Binder swaps against tRNA (guanine-N(7)-)-methyltransferase

The target is tRNA (guanine-N(7)-)-methyltransferase from Bacteroidota.

Target sequence: MRRQKMYRFEQNRLAPNVIERGKPLYSTIKGKWHPDYFQNDNPIVLELGCGKGEYTVGLASAYPDKNFIGVDIKGDRIARGSQAALAGDLANVAFLRTDIQYLDEFLAEGEVSEIWITFPDPQPRDKQEKHRLTYKTFLAKYATLLQPGGVLHLKTDNTPFYEYSLESLPANGFTILEATDNLYESPLNNLHLGIKTKYEAMFFEKGFSIKYLQSKKNG

Starting minibinder sequence: SEARRRLKAAAALVFIELLDRYPDRASPRFLQFMGSEMREAVRTVDDPDELRARLERAVEEFVAREDAR

Folding the sequences together gives this model.
């Protein structure tokens, strides 16, 4: 187990699709994703908290005319998605190792077309509000990174986080376009192409409903 | 088509699951084999369940051959 974790970190170090501390692009990539990594003008889609990259890689396979960046701090998880993308010859995939609070160090104003927040830590206590990924300081950051009319998606199993986000998004520069407290039994279920991470499948088997929000940045 | 998009997404998920199932086997040979099998399966199979079964069998057979070497 520890030996396999160290092997995955070494895979990341060698992988051209992993942007992490110690690599040249880590310090230069802001504002340069199109010319210096993807080498096309296709829309960039972020997944925040990508884990093993099932969503990132699955969507990239389905939408070759979009570019995908999976963001997670956990290198051992990213290695799986990174290696799958390389084996599949997916040039439209990158993984970025960073804490989400530092996204603006790696992405410029207007550089991103869509953001997916997938199963974020709910941060349920009142004193934890500023750590919620839909708290006003994070929403301001997303609004800066998103192009005009850019879209923010949320998937979560956590009802309090969903309800918080329903209030926080409109208060902080976003307009909710679609919302459901039961994604899998709604017409919106097609948006994720049936993709379930292992984590997501576990909650589904326990009978939790999956909530979904689609919102547009104002302006 | 959306059906084709769903199939491609399903293949990617299966691949990540198989990497997790065989963590000691993620060699260049294994990754090349899996990429080739994934591309062929997506081209020739229309059913996600059949796709999964095909990829799982292909990897099991590959692992068995590698273990016999």
């Amino acid at each position: 187990m520890r030996r396999q974790k160290m092997y995955r970190f070494e895979q990341n170090r060698l992988a051209p699709n992993v942007i992490e501390r110690g690599k040249p692009l880590y310090s230069t990539i802001k504002g340069k994703w199109h010319p210096d990594y993807f080498q096309n003008d296709n829309p960039i889609v972020l997944e925040l908290g990508c884990g093993k990259g099932e969503y990132t890689v699955g969507l990239a396979s389905a939408y070759p005319d979009k570019n995908f960046i999976g963001v997670d701090i956990k290198g051992d998880r990213i290695a799986r998605g990174s290696q799958a993308a390389l084996a599949g010859d997916l040039a439209n995939v990158a993984f970025l190792r960073t804490d989400i609070q530092y996204l603006d160090e790696f992405l410029a104003e207007g550089e991103v077309s869509e953001i997916w927040i997938t199963f974020p830590d709910p941060q349920p206590r009142d004193k934890q509000e500023k750590h919620r990924l839909t708290y006003k300081t994070f929403l301001a950051k997303y609004a800066t990174l998103l192009q005009p009319g850019g879209v923010l998606h949320l998937k979560t199993d956590n009802t309090p986080f969903y309800e918080y986000s329903l209030e926080s998004l409109p208060a902080n520069g976003f307009t909710i376009l679609e919302a459901t407290d039961n994604l899998y039994e709604s017409p919106l279920n097609n948006l994720h192409l049936g993709i379930k991470t292992k984590y997501e499948a576990m909650f589904f088997e326990k009978g939790f409903s999956i909530k979904y929000l689609q919102s547009k940045k104002n302006g | 088509s959306e059906a084709r998009r769903r199939l491609k997404a399903a293949a990617a998920l299966v691949f990540i699951e198989l990497l997790d199932r065989y963590p000691d086997r993620a060699s260049p040979r294994f990754l090349q084999f899996m990429g080739s099998e994934m591309r062929e399966a997506v081209r020739t199979v229309d059913d996600p369940d059949e796709l999964r079964a095909r990829l799982e069998r292909a990897v099991e057979e590959f692992v068995a051959r590698e273990d016999a070497r």

Every structure and outcome here is computed rather than measured, with each effect judged by comparing predicted interfaces.

Would the binder variant P23S bind the target more weakly than the starting design, or more strongly?

Prediction: Probably neither, so the starting design remains the current lead. In the binder's loop, proline only grazes target Q4, and serine grazes target Q4 and R80. Neither makes a substantial contact, which may explain the tolerance.

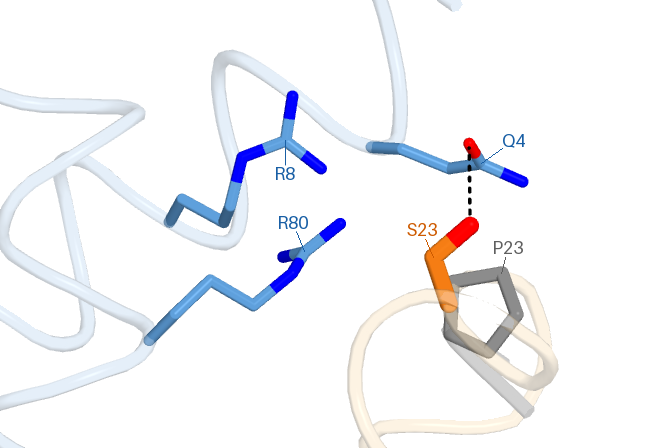
P23S near target Q4, R8 and R80, with the old side chain in gray, the new one in orange and target residues in blue. Each close-up shows one of several predicted models, with close polar atoms joined by dashes; only those that persist from model to model count as bonds in the text.

Would L19I help or hurt the interaction with the target?

Prediction: Help, and the swap is carried forward. On the binder's first helix, leucine rests against target R80 and A84. Isoleucine keeps both, adds target Q83 and forms a backbone hydrogen bond to target R8. Branching closer to the backbone may fit this patch better while keeping the side chain hydrophobic.

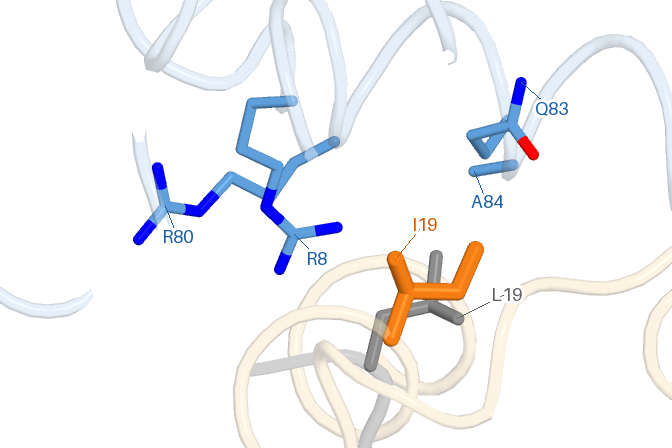
L19I with target R8, R80, Q83 and A84.

Do A9G and P23R together strengthen the binder's hold on the target?

Prediction: No, binding gets much weaker. Binder A9, on the first helix, sits against target G58 and I195, whereas glycine only brushes target G58 and S61. In the loop, arginine trades proline's contact with target Q4 for a position near the positively charged target R80. Lost packing and charge repulsion could both contribute.

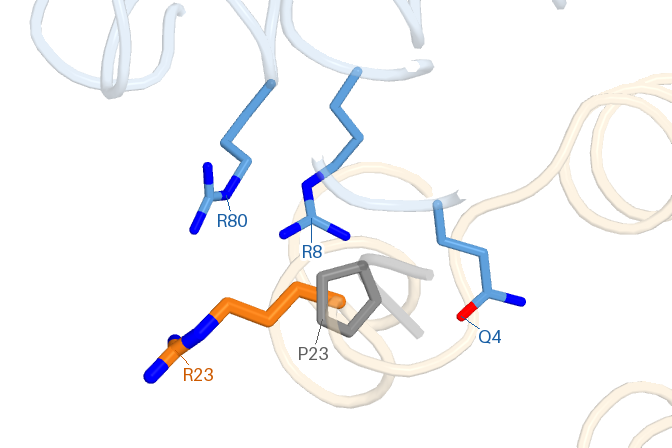
P23R with target Q4, R8 and R80.

Rank R6M plus A9L against the current lead: which binds more strongly?

Prediction: The current lead, by a wide margin. On the first helix, binder R6 hydrogen-bonds to target N190 and the backbone of target L193. Methionine loses these bonds and lies against target I195. Leucine keeps alanine's contacts and adds target L193, but may be too bulky. The pairing leaves each swap's share unknown.

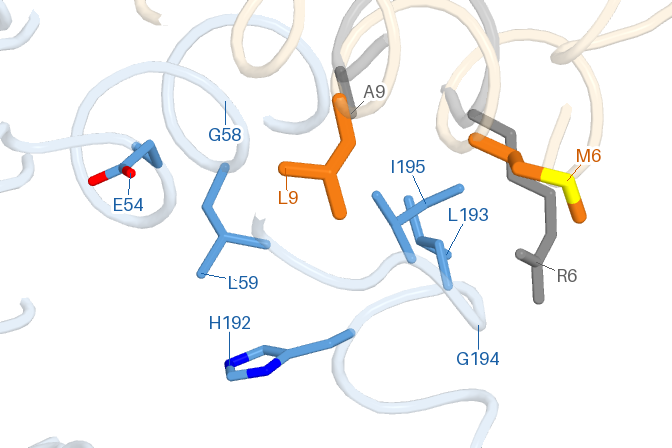
R6M and A9L near target G58, L193 and I195.

Would the variant with R6L and L13Y bind more weakly than the current lead, or more strongly?

Prediction: Much more weakly, most likely. Leucine gives up the hydrogen bonds of binder R6 and scarcely reaches target L193. Farther along the helix, binder L13 contacts target E54 and I195. Tyrosine leaves target I195 for K196 and T197 and hydrogen-bonds to the target backbone at K196 and K198. These new bonds apparently cannot offset the losses.

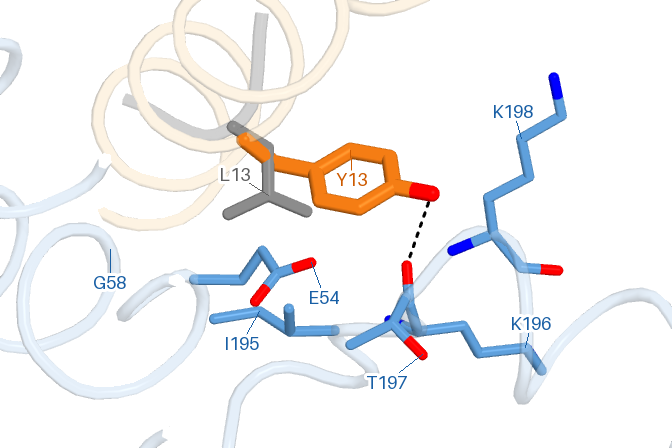
L13Y with target E54, I195, K196, T197 and K198.

Would K8Q with P23F help or hurt the interaction?

Prediction: Hurt. On the first helix, glutamine touches target S61 as lysine does, but carries no charge. In the loop, phenylalanine keeps proline's contact with target Q4 and adds target Y7. Binder I19 loses its backbone hydrogen bond, but the contacts at the swapped positions do not explain the decline.

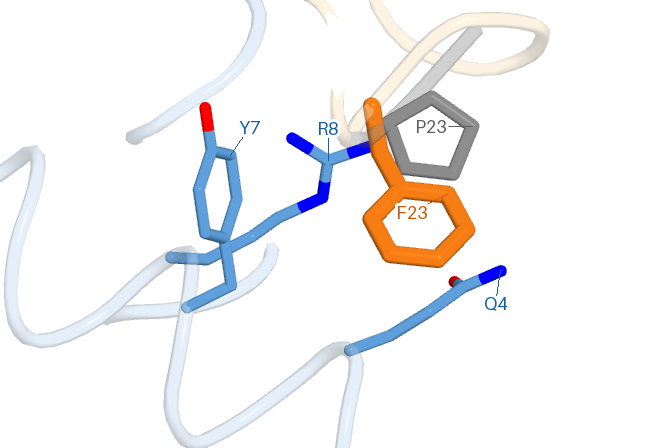
P23F with target Q4, Y7 and R8.

Does E2L strengthen how the binder holds onto the target?

Prediction: No, binding stays roughly where it is, and the swap is not kept. Near the start of the first helix, glutamate skims target N190, while leucine settles against it to no evident benefit. The backbone hydrogen bond of binder I19 disappears here too, suggesting that this bond matters little.

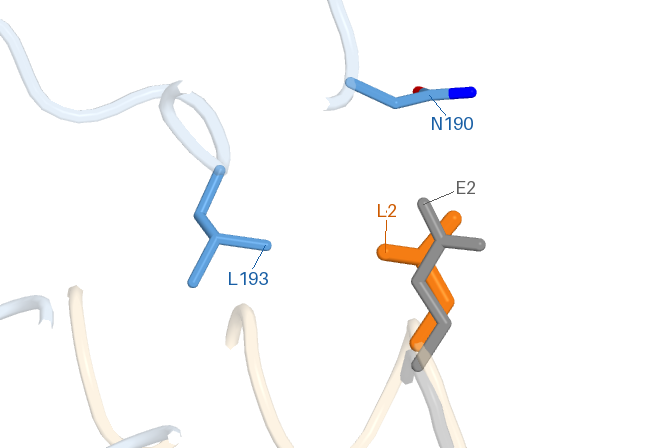
E2L with target N190 and L193.

Which binds more strongly, the variant with R5T and L31K or the current lead?

Prediction: The current lead, by far. Binder R5, on the first helix, hydrogen-bonds to the backbone of target A62 and lies against target A62, Y63 and L193. Binder L31, on the second helix, meets target Q83 and A87. The variant cannot be placed reliably on the target, so its contacts are unknown. Threonine may lack the reach, and lysine may suit the packing site poorly.

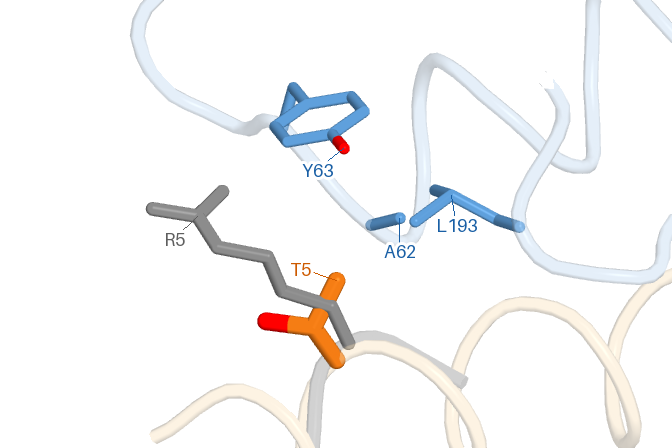
R5T with target A62, Y63 and L193.

Would the variant with A9G and L31A bind more weakly than the current lead, or more strongly?

Prediction: Far more weakly, most likely. Glycine again loses target I195 and only skims target G58 and S61. Alanine at binder position 31 loses target A87 and hardly reaches target Q83. Both swaps remove nonpolar packing, and glycine may also loosen the helix, but neither is tested alone.

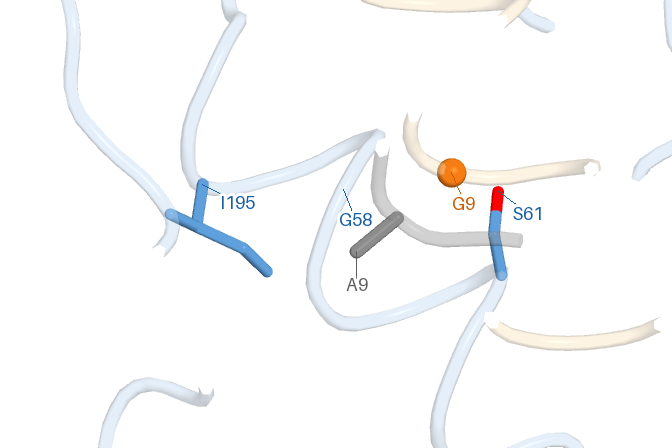
A9G with target G58, S61 and I195.

Would A9Q with L13I help or hurt the interaction?

Prediction: Hurt, and badly. Glutamine retains alanine's contacts and adds target L193, while isoleucine keeps target I195 but loses target E54. Binder R6 also loses its hydrogen bond to target N190. A larger residue at binder position 9 may disturb its neighbors, although L13I could share the blame.

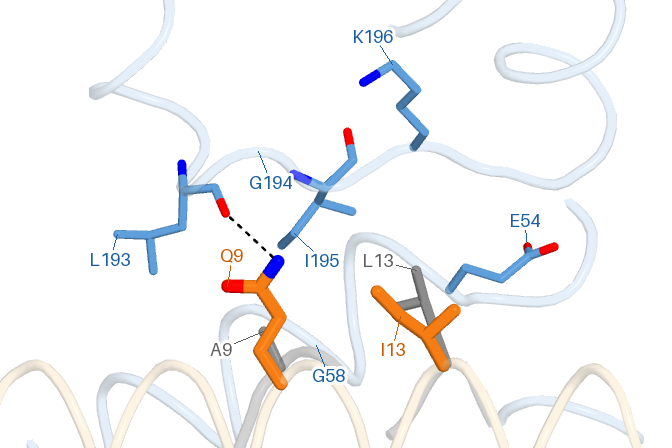
A9Q and L13I near target E54, G58, L193 and I195.

Does R25I strengthen the binder's hold on the target?

Prediction: No, binding gets weaker. Neither arginine nor isoleucine makes a lasting target contact from this loop position, so direct contacts do not explain the result. An effect on loop shape or overall charge is possible.

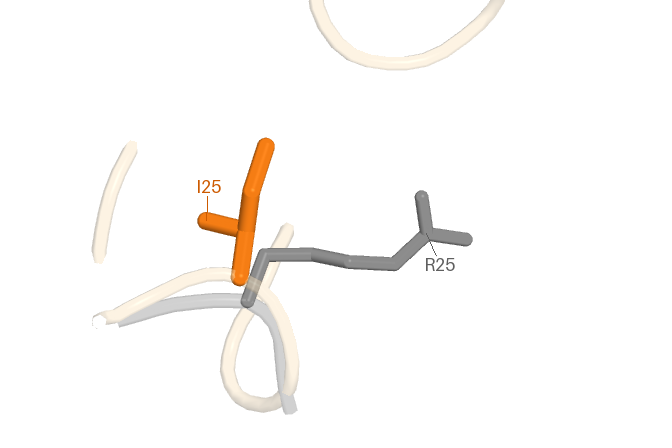
R25I, with no target residue close enough to be drawn.

Rank A12S against the current lead: which binds more strongly?

Prediction: The current lead. Binder A12, on the first helix, rests on target V57. Serine keeps that contact and adds a hydrogen bond to target S61. Taking a hydroxyl out of water and placing it beside valine may cost more than the new bond returns.

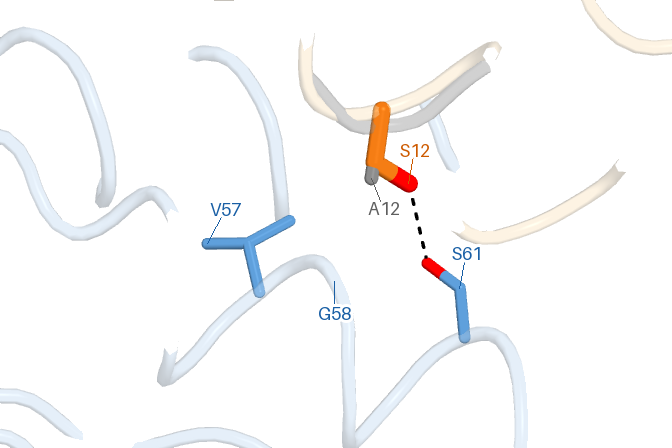
A12S with target V57, G58 and S61.

Would the variant with I16W and M38P bind more weakly than the current lead, or more strongly?

Prediction: Much more weakly, most likely. On the first helix, binder I16 nestles among target G53, E54, V57 and G81, while binder M38, on the second, only grazes target G88. No trustworthy bound arrangement emerges for the variant. Tryptophan may overfill its site, proline may disrupt the second helix, or both.

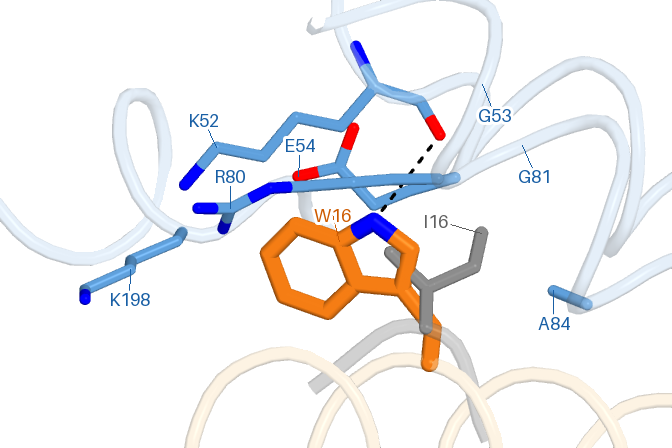
I16W near target G53, E54, R80, G81 and A84.

Would I19E with L31E help or hurt the interaction?

Prediction: Hurt. Both glutamates form salt bridges with target R8, but binder position 19 loses target Q83 and A84, and binder position 31 loses target Q83 and A87. Binder I16 also slips away from target V57 and G81. The charge pairs seem a poor exchange for that packing.

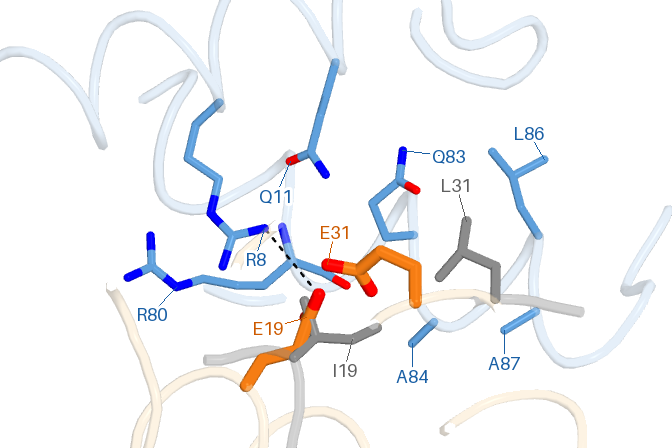
I19E and L31E near target R8, R80, Q83, A84 and A87.

Does A9R strengthen how the binder holds onto the target?

Prediction: No, binding gets far weaker. Arginine adds target A62 and L193 to alanine's contacts, but binder R5 and R6 lose their hydrogen bonds to target A62 and N190, respectively. This variant isolates binder position 9. The helix probably passes too close to target G58 to fit a long side chain without displacing its neighbors, which also agrees with the A9L and A9Q variants.

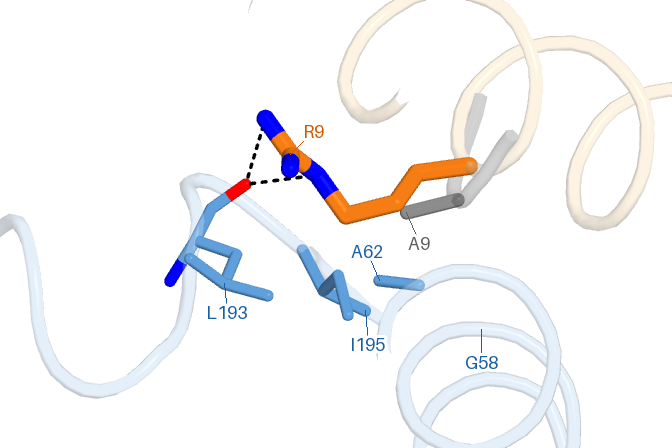
A9R with target G58, A62, L193 and I195.

Rank D24E against the current lead: which binds more strongly?

Prediction: Neither; they look equivalent, and the current lead stays. Aspartate in the binder's loop just reaches target Y7, and the longer glutamate lies against it. The charge is unchanged, and the closer contact appears to add little.

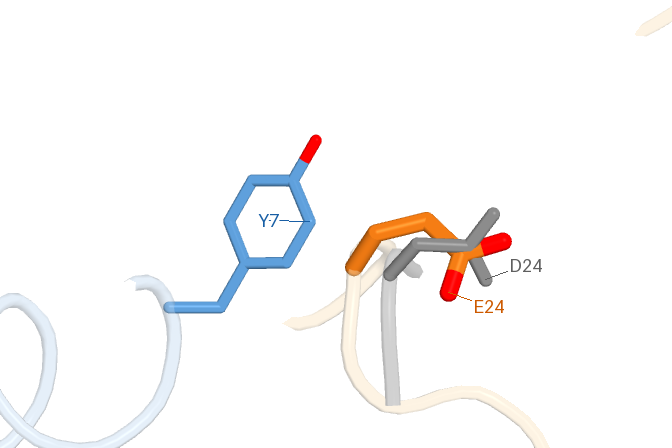
D24E with target Y7.

Would the I19F variant bind more weakly than the current lead, or more strongly?

Prediction: More weakly, most likely. Phenylalanine keeps target Q83 and A84 and reaches target A87, but loses target R80 and the backbone hydrogen bond to target R8. Since leucine also trails isoleucine here, shape seems to matter beyond hydrophobicity alone.

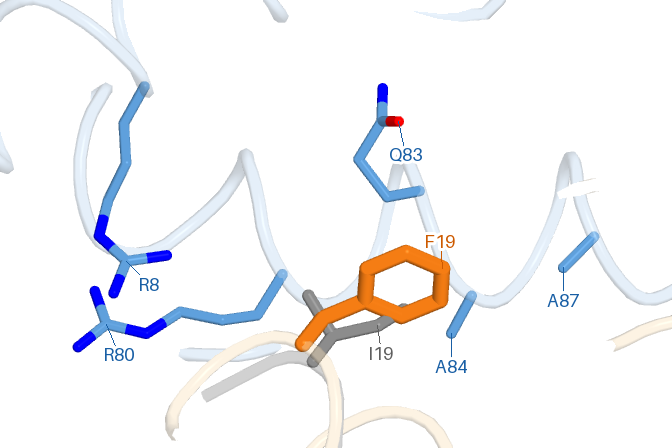
I19F with target R8, R80, Q83, A84 and A87.

Would K8R with F15L help or hurt the interaction?

Prediction: Help, and both swaps are kept. Lysine at binder position 8 simply rests on target S61, whereas arginine also hydrogen-bonds to the target backbone at S61 and A62. On the same helix, binder F15 contacts target A87, while leucine only brushes target A84 and A87. Arginine's guanidinium group suits backbone carbonyls, a plausible source of the gain, but neither swap is tested alone.

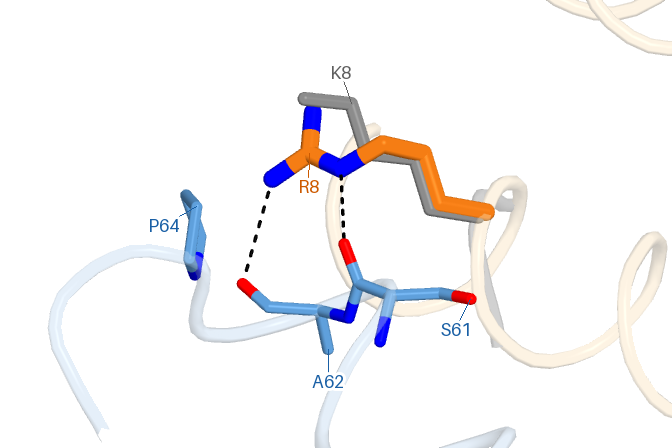
K8R with target S61, A62 and P64.

The best design overall carries K8R, F15L and L19I, and is predicted to bind far better than the starting design.

Final sequence: SEARRRLRAAAALVLIELIDRYPDRASPRFLQFMGSEMREAVRTVDDPDELRARLERAVEEFVAREDAR

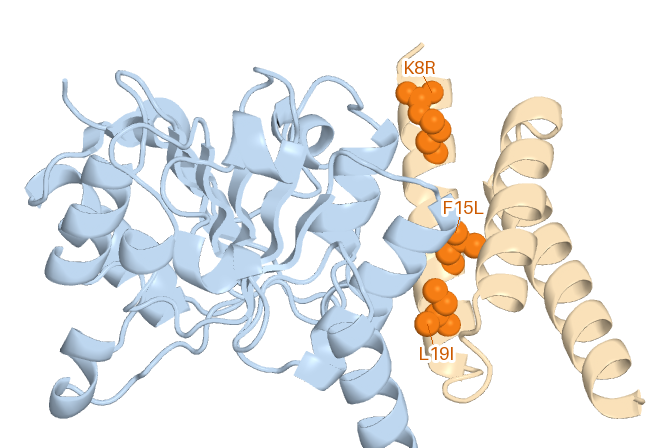
The final complex, with the target in pale blue, the binder in pale orange and the side chains that differ from the start as orange spheres.

For this target, the predictions favor a closely fitted first helix with a nonpolar middle and polar anchors on either side. At one end, binder R5, R6 and R8 hydrogen-bond to target N190 and the target backbone at S61, A62 and L193. At the other, binder D20, which no variant changes, forms salt bridges with target R8, K52 and R80.

Between the anchors, the predictions favor alanine at binder positions 9 and 12, facing target G58, I195 and V57, and medium-sized aliphatic side chains at binder L13, I16 and I19. Binder L31 extends that packing to target Q83 and A87. The case for A9, A12 and I19 rests on single swaps, while that for the arginines, L13, I16 and L31 rests on paired ones. Binder positions 2, 23 and 24 tolerate leucine, serine and glutamate, respectively, without gain.

On the binder, the predictions disfavor a long side chain at position 9, serine at 12, phenylalanine at 19 and isoleucine at 25. Less directly, they argue against glycine at 9, proline within the second helix, positive charge beside target R80, and giving up nonpolar packing or arginine anchors for new polar contacts.